Design review of an antibody Fv against Gokushovirinae VP4

The starting design was an antibody Fv set against DNA binding protein VP4 from Gokushovirinae environmental samples, with loops from both chains touching the target. All structures and binding changes here were computed, not measured. Numbering runs sequentially along each chain, not by an antibody scheme.

Target: MKLQILATMDSAAGAYMRPFFVPSIGVGIRSFADEVNRPSAENVLYQHPEHFSLFHLGSWNDEDGRFDLLKVPVILSQAVSLRMEVPNATVAPQGRQQGPEL

Starting design: VH: QVQLVQSGAEVKKPGASVKVSCRASGYTLNNDVISWVRQAPGQGLEWMGWIDFKFGLADYSQKLQGRVTMTTDTSTNTVYMELRTLQSDDTAVYYCARRVIYHDSDDASLTMDVWGQGTTVTVSS VL: DVVMTQSPLSLPVTLGQPASISCRSSQSVDDDGEVITLNWFQQGPGQSPRRLIYKTSKRASGVPDRFSGSGSGTDFTLKISRVEAEDVGVYYCMQQTLQTSTFGGGTKVEIK

Predicted structure:
Amino acid sequence: MKLQILATMDSAAGAYMRPFFVPSIGVGIRSFADEVNRPSAENVLYQHPEHFSLFHLGSWNDEDGRFDLLKVPVILSQAVSLRMEVPNATVAPQGRQQGPEL
Amino acid sequence: QVQLVQSGAEVKKPGASVKVSCRASGYTLNNDVISWVRQAPGQGLEWMGWIDFKFGLADYSQKLQGRVTMTTDTSTNTVYMELRTLQSDDTAVYYCARRVIYHDSDDASLTMDVWGQGTTVTVSS
Amino acid sequence: DVVMTQSPLSLPVTLGQPASISCRSSQSVDDDGEVITLNWFQQGPGQSPRRLIYKTSKRASGVPDRFSGSGSGTDFTLKISRVEAEDVGVYYCMQQTLQTSTFGGGTKVEIK
Repeated sequence: MKLQILATMDSAAGAYMRPFFVPSIGVGIRSFADEVNRPSAENVLYQHPEHFSLFHLGSWNDEDGRFDLLKVPVILSQAVSLRMEVPNATVAPQGRQQGPEL
Repeated sequence: QVQLVQSGAEVKKPGASVKVSCRASGYTLNNDVISWVRQAPGQGLEWMGWIDFKFGLADYSQKLQGRVTMTTDTSTNTVYMELRTLQSDDTAVYYCARRVIYHDSDDASLTMDVWGQGTTVTVSS
Repeated sequence: DVVMTQSPLSLPVTLGQPASISCRSSQSVDDDGEVITLNWFQQGPGQSPRRLIYKTSKRASGVPDRFSGSGSGTDFTLKISRVEAEDVGVYYCMQQTLQTSTFGGGTKVEIK
């Protein structure tokens, strides 16, 4: 089985975060999207999505233990592109939706 | 609507360089990879390389490695392809094309979905 | 390196008749939609290429259902069920990976 090697690039820090293994790129993108959309004061992907991009680094094969690394890291997605948009219409009696509430 | 608009036709002498621009219209390239493809007269399509717009990461075909450089200008939403040491067999139409990298559905895949209009480069004595 | 070989190089067809274009890869194309895909492009006379088929068999938006793609392994096929005058042009297969794009040599479709 080949596992895919992904890493999140923090453009504010100028460094990749610790890489991780996933069974497929699709699983990795969904995991990344879920974290980008998880509200928490400690979640930097939620707080600063403009700083983070998901990259593919290569694969690892459990049959022979070999890494097959890409010559150049390849971008898969950006956190800003996966961020769910703020609801646009109000569902309450009448709409509101900006800074301080009226 | 997304469009890729390329710079105009160029005539060059052997040994010169050419720099072709590709500007996105209708959206910002921040999330995209741009591939370059050329087509000599009466010939097929030849892939040249790609560049990641936001990070400037690029890779080139083995045939052109060492002669081609791709760069970005984020302030103008533009990608450049420069081919050096031109010879007559570099005469071609040069295309930029967007490579899909955003995966917002299970149907998203690696492909070239939007192409520029092409830039004719003629290399003659 | 991967080589993509198309046949025939030239395909004269009668309007309303089917057409079939073959693309063979020097290495297996295990189209998973994620790290490797098989694609088809159409280029009309004097025009830029446009995407026709991606993920081996998926039609791009605006592509008529008379176009279909199929195949696996090393052998892939583009079919036009009934050729129309607007289908004149050159058709290219392409293998797309995360690192490289490799085009076939093209097949010119003409009305005879």

Heavy-chain CDR-H2 lay across a largely hydrophobic surface formed by target M9, F55, V72, V74 and I75, with a salt bridge from heavy-chain D59 to target K71 alongside. CDR-H1 hydrogen-bonded to target Q78 and S81, and CDR-H3 reached target I29, I75 and L82. The light-chain loops met target I25, H56, L70 and V74. The best design at any point, called the template, was the basis for each round.

In round 1, the modelled heavy-chain D52P+L57D variant bound far less favorably than the template. In CDR-H2, D52 had rested against target I75, and L57 against target F55 and V72. The variant had no reliable pose. Proline may have distorted the loop, or aspartate may have put charge against a nonpolar surface.

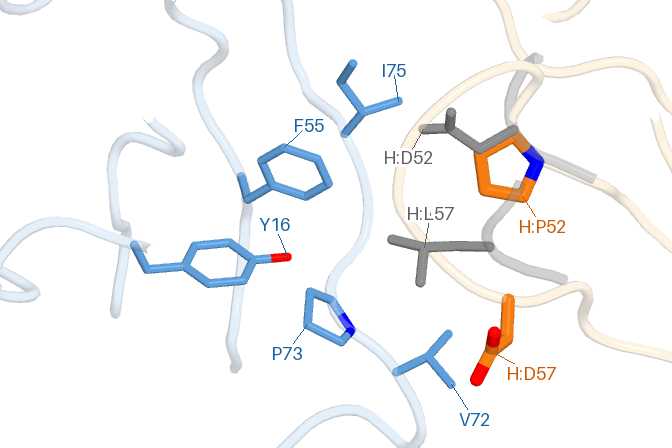
Heavy-chain D52P+L57D near target F55, V72 and I75, with old side chains gray, new ones orange and target residues blue. Throughout, dashed lines are the polar contacts of just the one model drawn; a bond that most other predictions lack is treated as absent in the text.

Adding heavy-chain W50R+R99A in round 2 was predicted to make binding much weaker. W50 of CDR-H2 had covered target V72 and V74, while R99 of CDR-H3 only grazed target V74 and I75. No dependable placement emerged. Two valines probably suit an aromatic ring better than a charged group, though R99A could also have contributed.

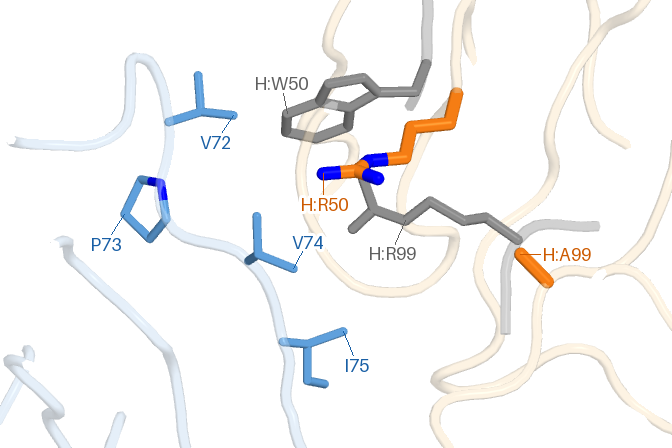
Heavy-chain W50R+R99A beside target V72, V74 and I75.

I'd call round 3's heavy-chain W50R+L57V a heavy predicted loss for binding. Both original side chains had leaned on target V72, and the variant could not be placed with confidence. Its shared mutation with round 2 cast suspicion on W50R, although that was never tried alone.

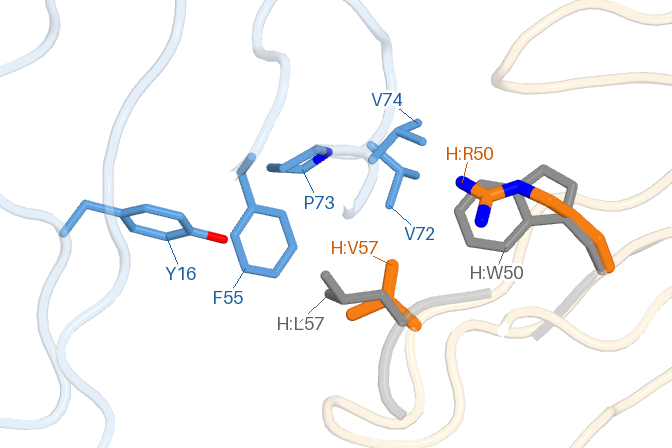
Heavy-chain W50R+L57V laid onto the template's pose, near target F55, V72 and V74.

In round 4, heavy-chain N30T+light-chain D32P favored binding in the prediction, and the pair entered the template. T30 in CDR-H1 kept the backbone hydrogen bond to target Q78. In CDR-L1, D32 had made no steady contact, and P32 just brushed target S24. The pose shifted: light-chain G33 gained a backbone-to-backbone hydrogen bond with target I25, light-chain E34 traded its bond to target G26 for one to Q4, and heavy-chain Y102 left target L82. Proline may have stiffened the loop in a useful shape, but neither mutation was isolated.

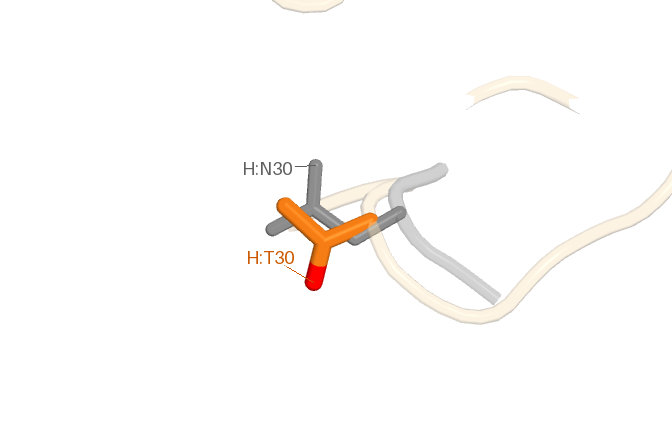
Heavy-chain N30T, with no target residue close enough to be drawn.

The heavy-chain D52F+light-chain D31W variant of round 5 was computed to bind much less favorably than the template. Both aspartates had made only glancing contact, D52 with target F55 and I75, and D31 in CDR-L1 with target K2. The variant found no convincing pose, perhaps because a large ring did not fit or an aspartate had supported its loop's shape.

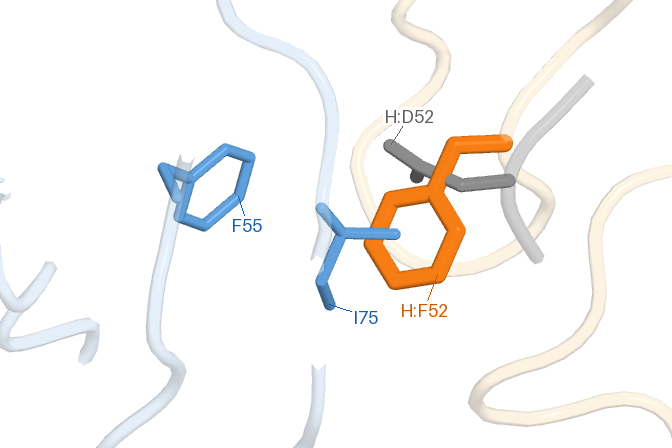
Heavy-chain D52F next to target F55 and I75.

Round 6 introduced heavy-chain I101P+light-chain D31G, which was expected to weaken binding sharply. I101 in CDR-H3 had packed against target L76, and D31 had skimmed target K2. Neither replacement held a steady contact, and light-chain E34 lost its hydrogen bond to target Q4. Lost hydrophobic packing was a plausible cause, as was altered geometry in either loop.

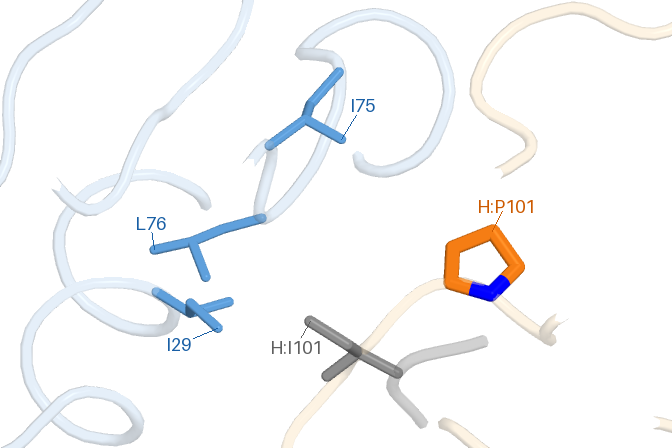
Heavy-chain I101P with target I29, I75 and L76.

I'd rate heavy-chain R99W+light-chain G33D, in round 7, a major predicted setback. R99 had sat at the edge of target V74 and I75, and G33 had bonded to the backbone of target I25. No trustworthy pose remained. Tryptophan may have crowded the interface, or aspartate may have unsettled CDR-L1.

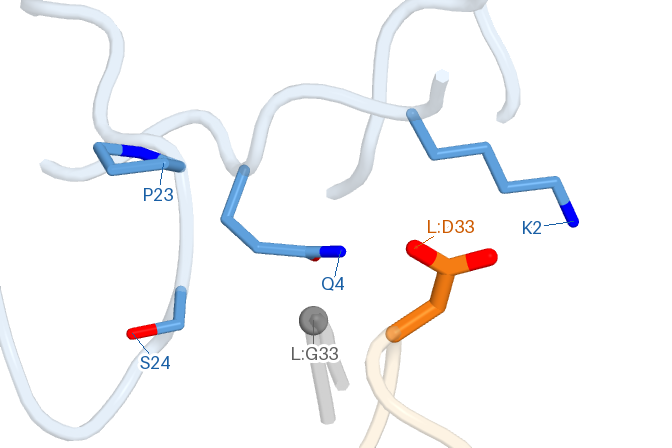
Light-chain G33D near target K2, Q4, P23 and S24.

Heavy-chain A58S+D106R in round 8 had a roughly neutral influence on modelled binding, so the template stayed. Position 58 in CDR-H2 barely reached target V72 with either residue. In CDR-H3, D106 had formed a salt bridge with target R30, whereas R106 lay against target V27. Heavy-chain R99 also gained a hydrogen bond to the backbone of target I75. The salt bridge seemed dispensable, or the new contacts made up for it.

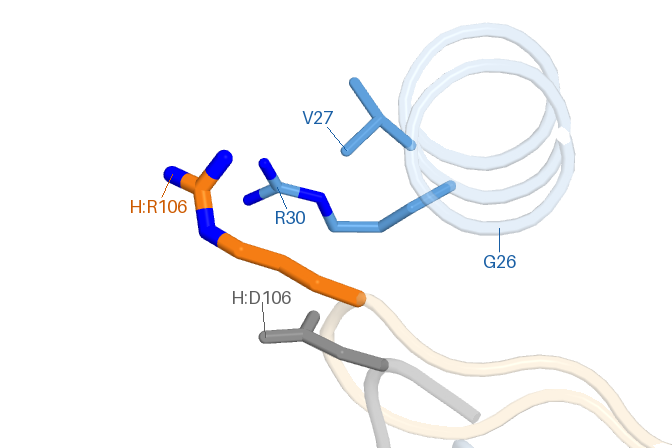
Heavy-chain D106R beside target G26, V27 and R30.

In round 9, the heavy-chain L57N+Y102E variant was predicted to bind more favorably than the template, and replaced it. L57's packing on target F55 and V72 gave way to a hydrogen bond from N57 to the backbone of target P73. Position 102 in CDR-H3 had no steady contact before or after. Heavy-chain R99 gained a bond to the backbone of target I75, and heavy-chain D106 packed against target V27 and R30. An amide can satisfy a strand's exposed backbone, which made N57 an attractive explanation, but Y102E may have helped by repositioning CDR-H3.

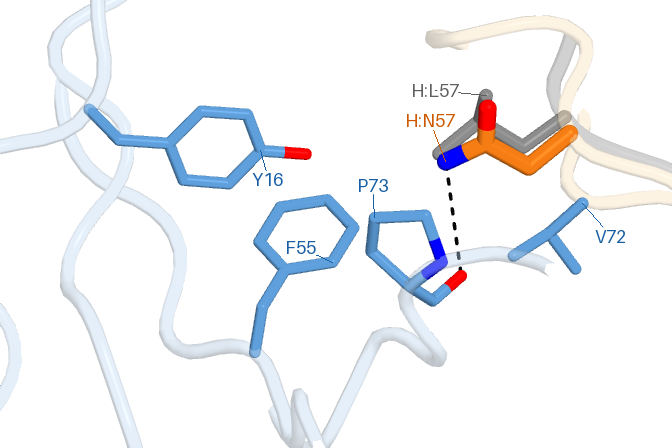
Heavy-chain L57N near target Y16, F55, V72 and P73.

Adding heavy-chain F55S+R99Y in round 10 was predicted to loosen binding greatly. Heavy-chain F55 in CDR-H2 had nestled among target M9, S53, F55 and I75, and R99 had bonded to the backbone of target I75. The variant had no credible pose. Serine is too small and polar to replace that ring, and tyrosine probably could not reproduce arginine's bond, so either mutation could have been responsible.

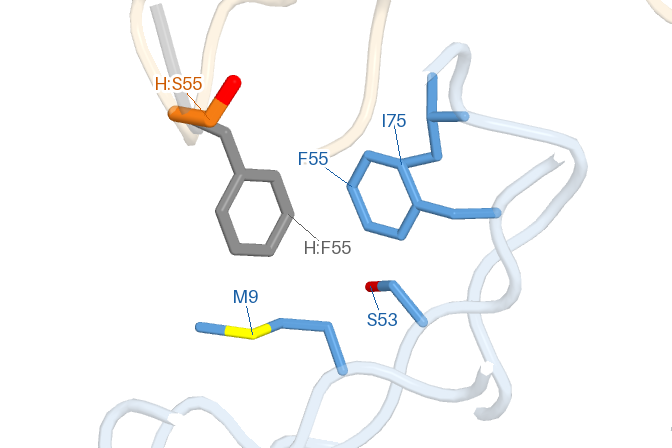
Heavy-chain F55S laid onto the template's pose, among target M9, S53, F55 and I75.

I'd call round 11's heavy-chain H103L+light-chain V35A about neutral for predicted binding, and it was not kept. H103 in CDR-H3 had contacted target I29, and leucine reached both I29 and G26. In CDR-L1, alanine kept little of valine's packing on target I25. Heavy-chain K54 gained contact with target Q78. Small gains and losses may have cancelled.

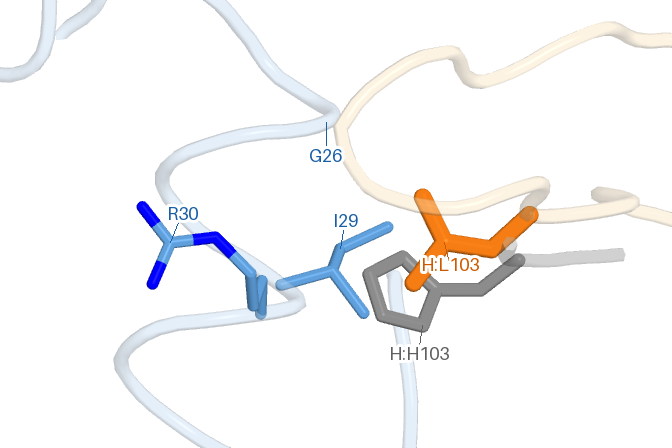
Heavy-chain H103L with target G26, I29 and R30.

Light-chain G33S+Q96I in round 12 had little influence on computed binding and was not carried forward. S33 kept the backbone bond to target I25 and added hydrogen bonding to target Q4. Position 96 in CDR-L3 made no steady contact either way. Light-chain D31 gained a salt bridge to target K2, while heavy-chain N31 lost its hydrogen bond to target Q78. Exposed polar contacts compete with water, which may explain the lack of benefit.

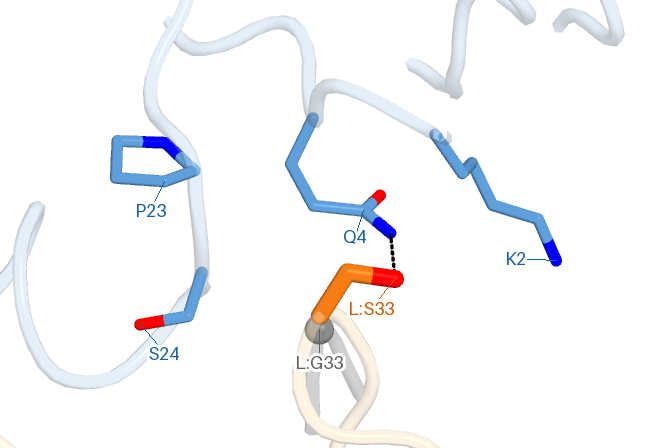
Light-chain G33S near target K2, Q4, P23 and S24.

In round 13, the modelled heavy-chain S105W+D106Y variant bound less favorably than the template. In CDR-H3, S105 had only grazed target G26 and R30, and tryptophan packed against R30. Tyrosine kept D106's packing on target V27 and R30 but not its salt bridge, and heavy-chain N31 lost its bond to target Q78. Since round 8 had tolerated losing that bridge, two bulky neighbors may have been the greater problem.

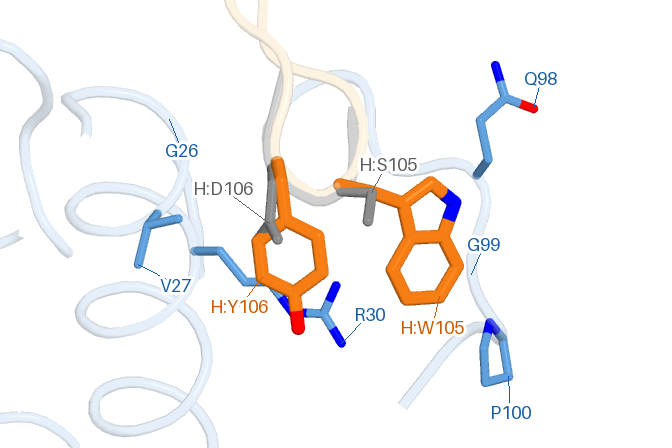
Heavy-chain S105W+D106Y beside target G26, V27 and R30.

Introducing light-chain G33S+Q99E in round 14 was expected to make binding about the same, leaving the template unchanged. S33 again kept the bond to target I25 and added one to target Q4, and light-chain D31 again paired with target K2. In CDR-L3, glutamate rested on target L70 as glutamine had, suggesting that charge mattered little there.

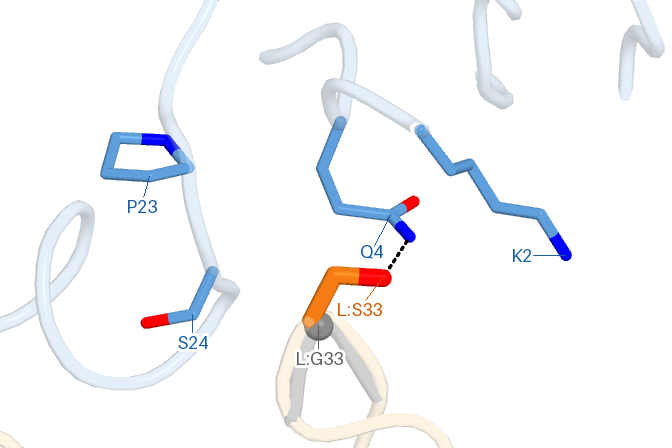
Light-chain G33S with target K2, Q4, P23 and S24.

I'd judge heavy-chain D52K+N57L, in round 15, a severe predicted loss. D52 had lightly touched target F55 and I75, and N57 had bonded to the backbone of target P73. The variant could not be placed reliably. Leucine at 57 had supported a pose in earlier templates, so lysine at 52 was the likelier cause of so large a drop.

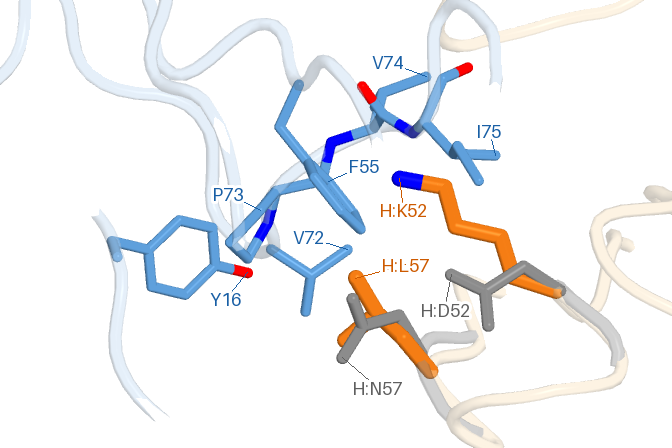
Heavy-chain D52K+N57L laid onto the template's pose, near target F55, P73 and I75.

Heavy-chain N31Q+H103Y in round 16 was essentially neutral for predicted binding and was not adopted. In CDR-H1, glutamine stayed against target Q78, moved its hydrogen bond from Q78 to target S53, and reached target I75. Y103 kept histidine's contact with target I29, added target L82, P93 and G95, and bonded backbone to backbone with G95. Heavy-chain V2, Y27 and R98 also met the target's C-terminal tail. That tail may be too flexible to reward such contacts.

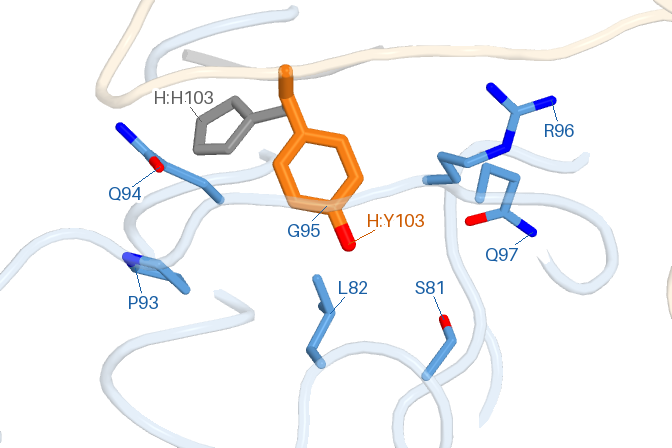
Heavy-chain H103Y near target L82, P93 and G95.

In round 17, heavy-chain H103V+light-chain L98S was computed to bind less favorably than the template. V103 touched target L82 instead of I29, and heavy-chain D106 lost its packing on target V27. L98 in CDR-L3 had packed among target I25, V74 and L76, which serine only grazed, along with target H56. Poorer hydrophobic coverage at either site could explain the decline.

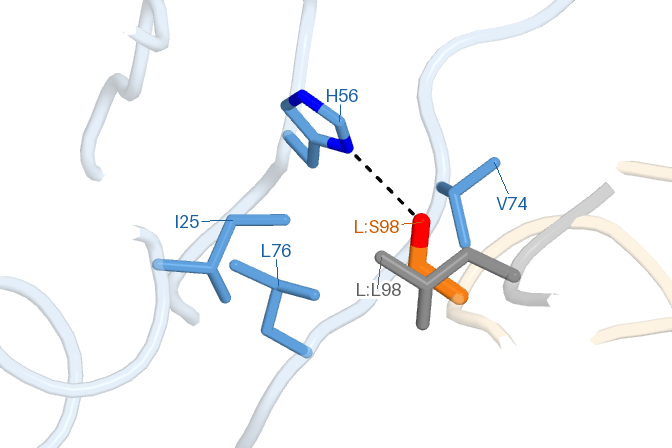
Light-chain L98S among target I25, H56, V74 and L76.

The best design overall was the round 9 template, carrying heavy-chain N30T+L57N+Y102E and light-chain D32P. It was predicted to bind far better than the start, with moderate confidence in its interface.

Final design: VH: QVQLVQSGAEVKKPGASVKVSCRASGYTLTNDVISWVRQAPGQGLEWMGWIDFKFGNADYSQKLQGRVTMTTDTSTNTVYMELRTLQSDDTAVYYCARRVIEHDSDDASLTMDVWGQGTTVTVSS VL: DVVMTQSPLSLPVTLGQPASISCRSSQSVDDPGEVITLNWFQQGPGQSPRRLIYKTSKRASGVPDRFSGSGSGTDFTLKISRVEAEDVGVYYCMQQTLQTSTFGGGTKVEIK

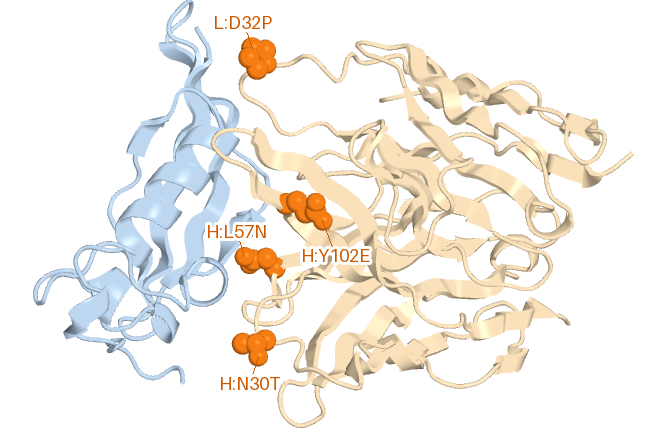
The whole final complex, with the target pale blue, the binder pale orange and side chains that differ from the start as orange spheres.

The predictions favored hydrophobic cover for the target's strands: aromatic heavy-chain W50 on target V74 and heavy-chain F55 on target M9, F55 and I75, with aliphatic heavy-chain I101 on target L76 and light-chain L98 among target I25, V74 and L76. They also favored hydrogen bonds to the target's backbone, from heavy-chain N57 to P73, heavy-chain R99 to I75 and light-chain G33 to I25, with proline at light-chain 32. Around the rim, heavy-chain D59 and D106 and light-chain E34 paired with target K71, R30 and K2, respectively. Heavy-chain 103 accepted histidine, leucine or tyrosine against target I29, and light-chain 33 accepted serine.

Because mutations came in pairs, the cautions remain inferences. The predictions disfavored variants that replaced heavy-chain D52 or R99 or light-chain D31, put charge at heavy-chain 50, shrank the central hydrophobic side chains, or placed large rings at both heavy-chain 105 and 106. Extra contacts with target Q4 or the tail brought no clear predicted gain.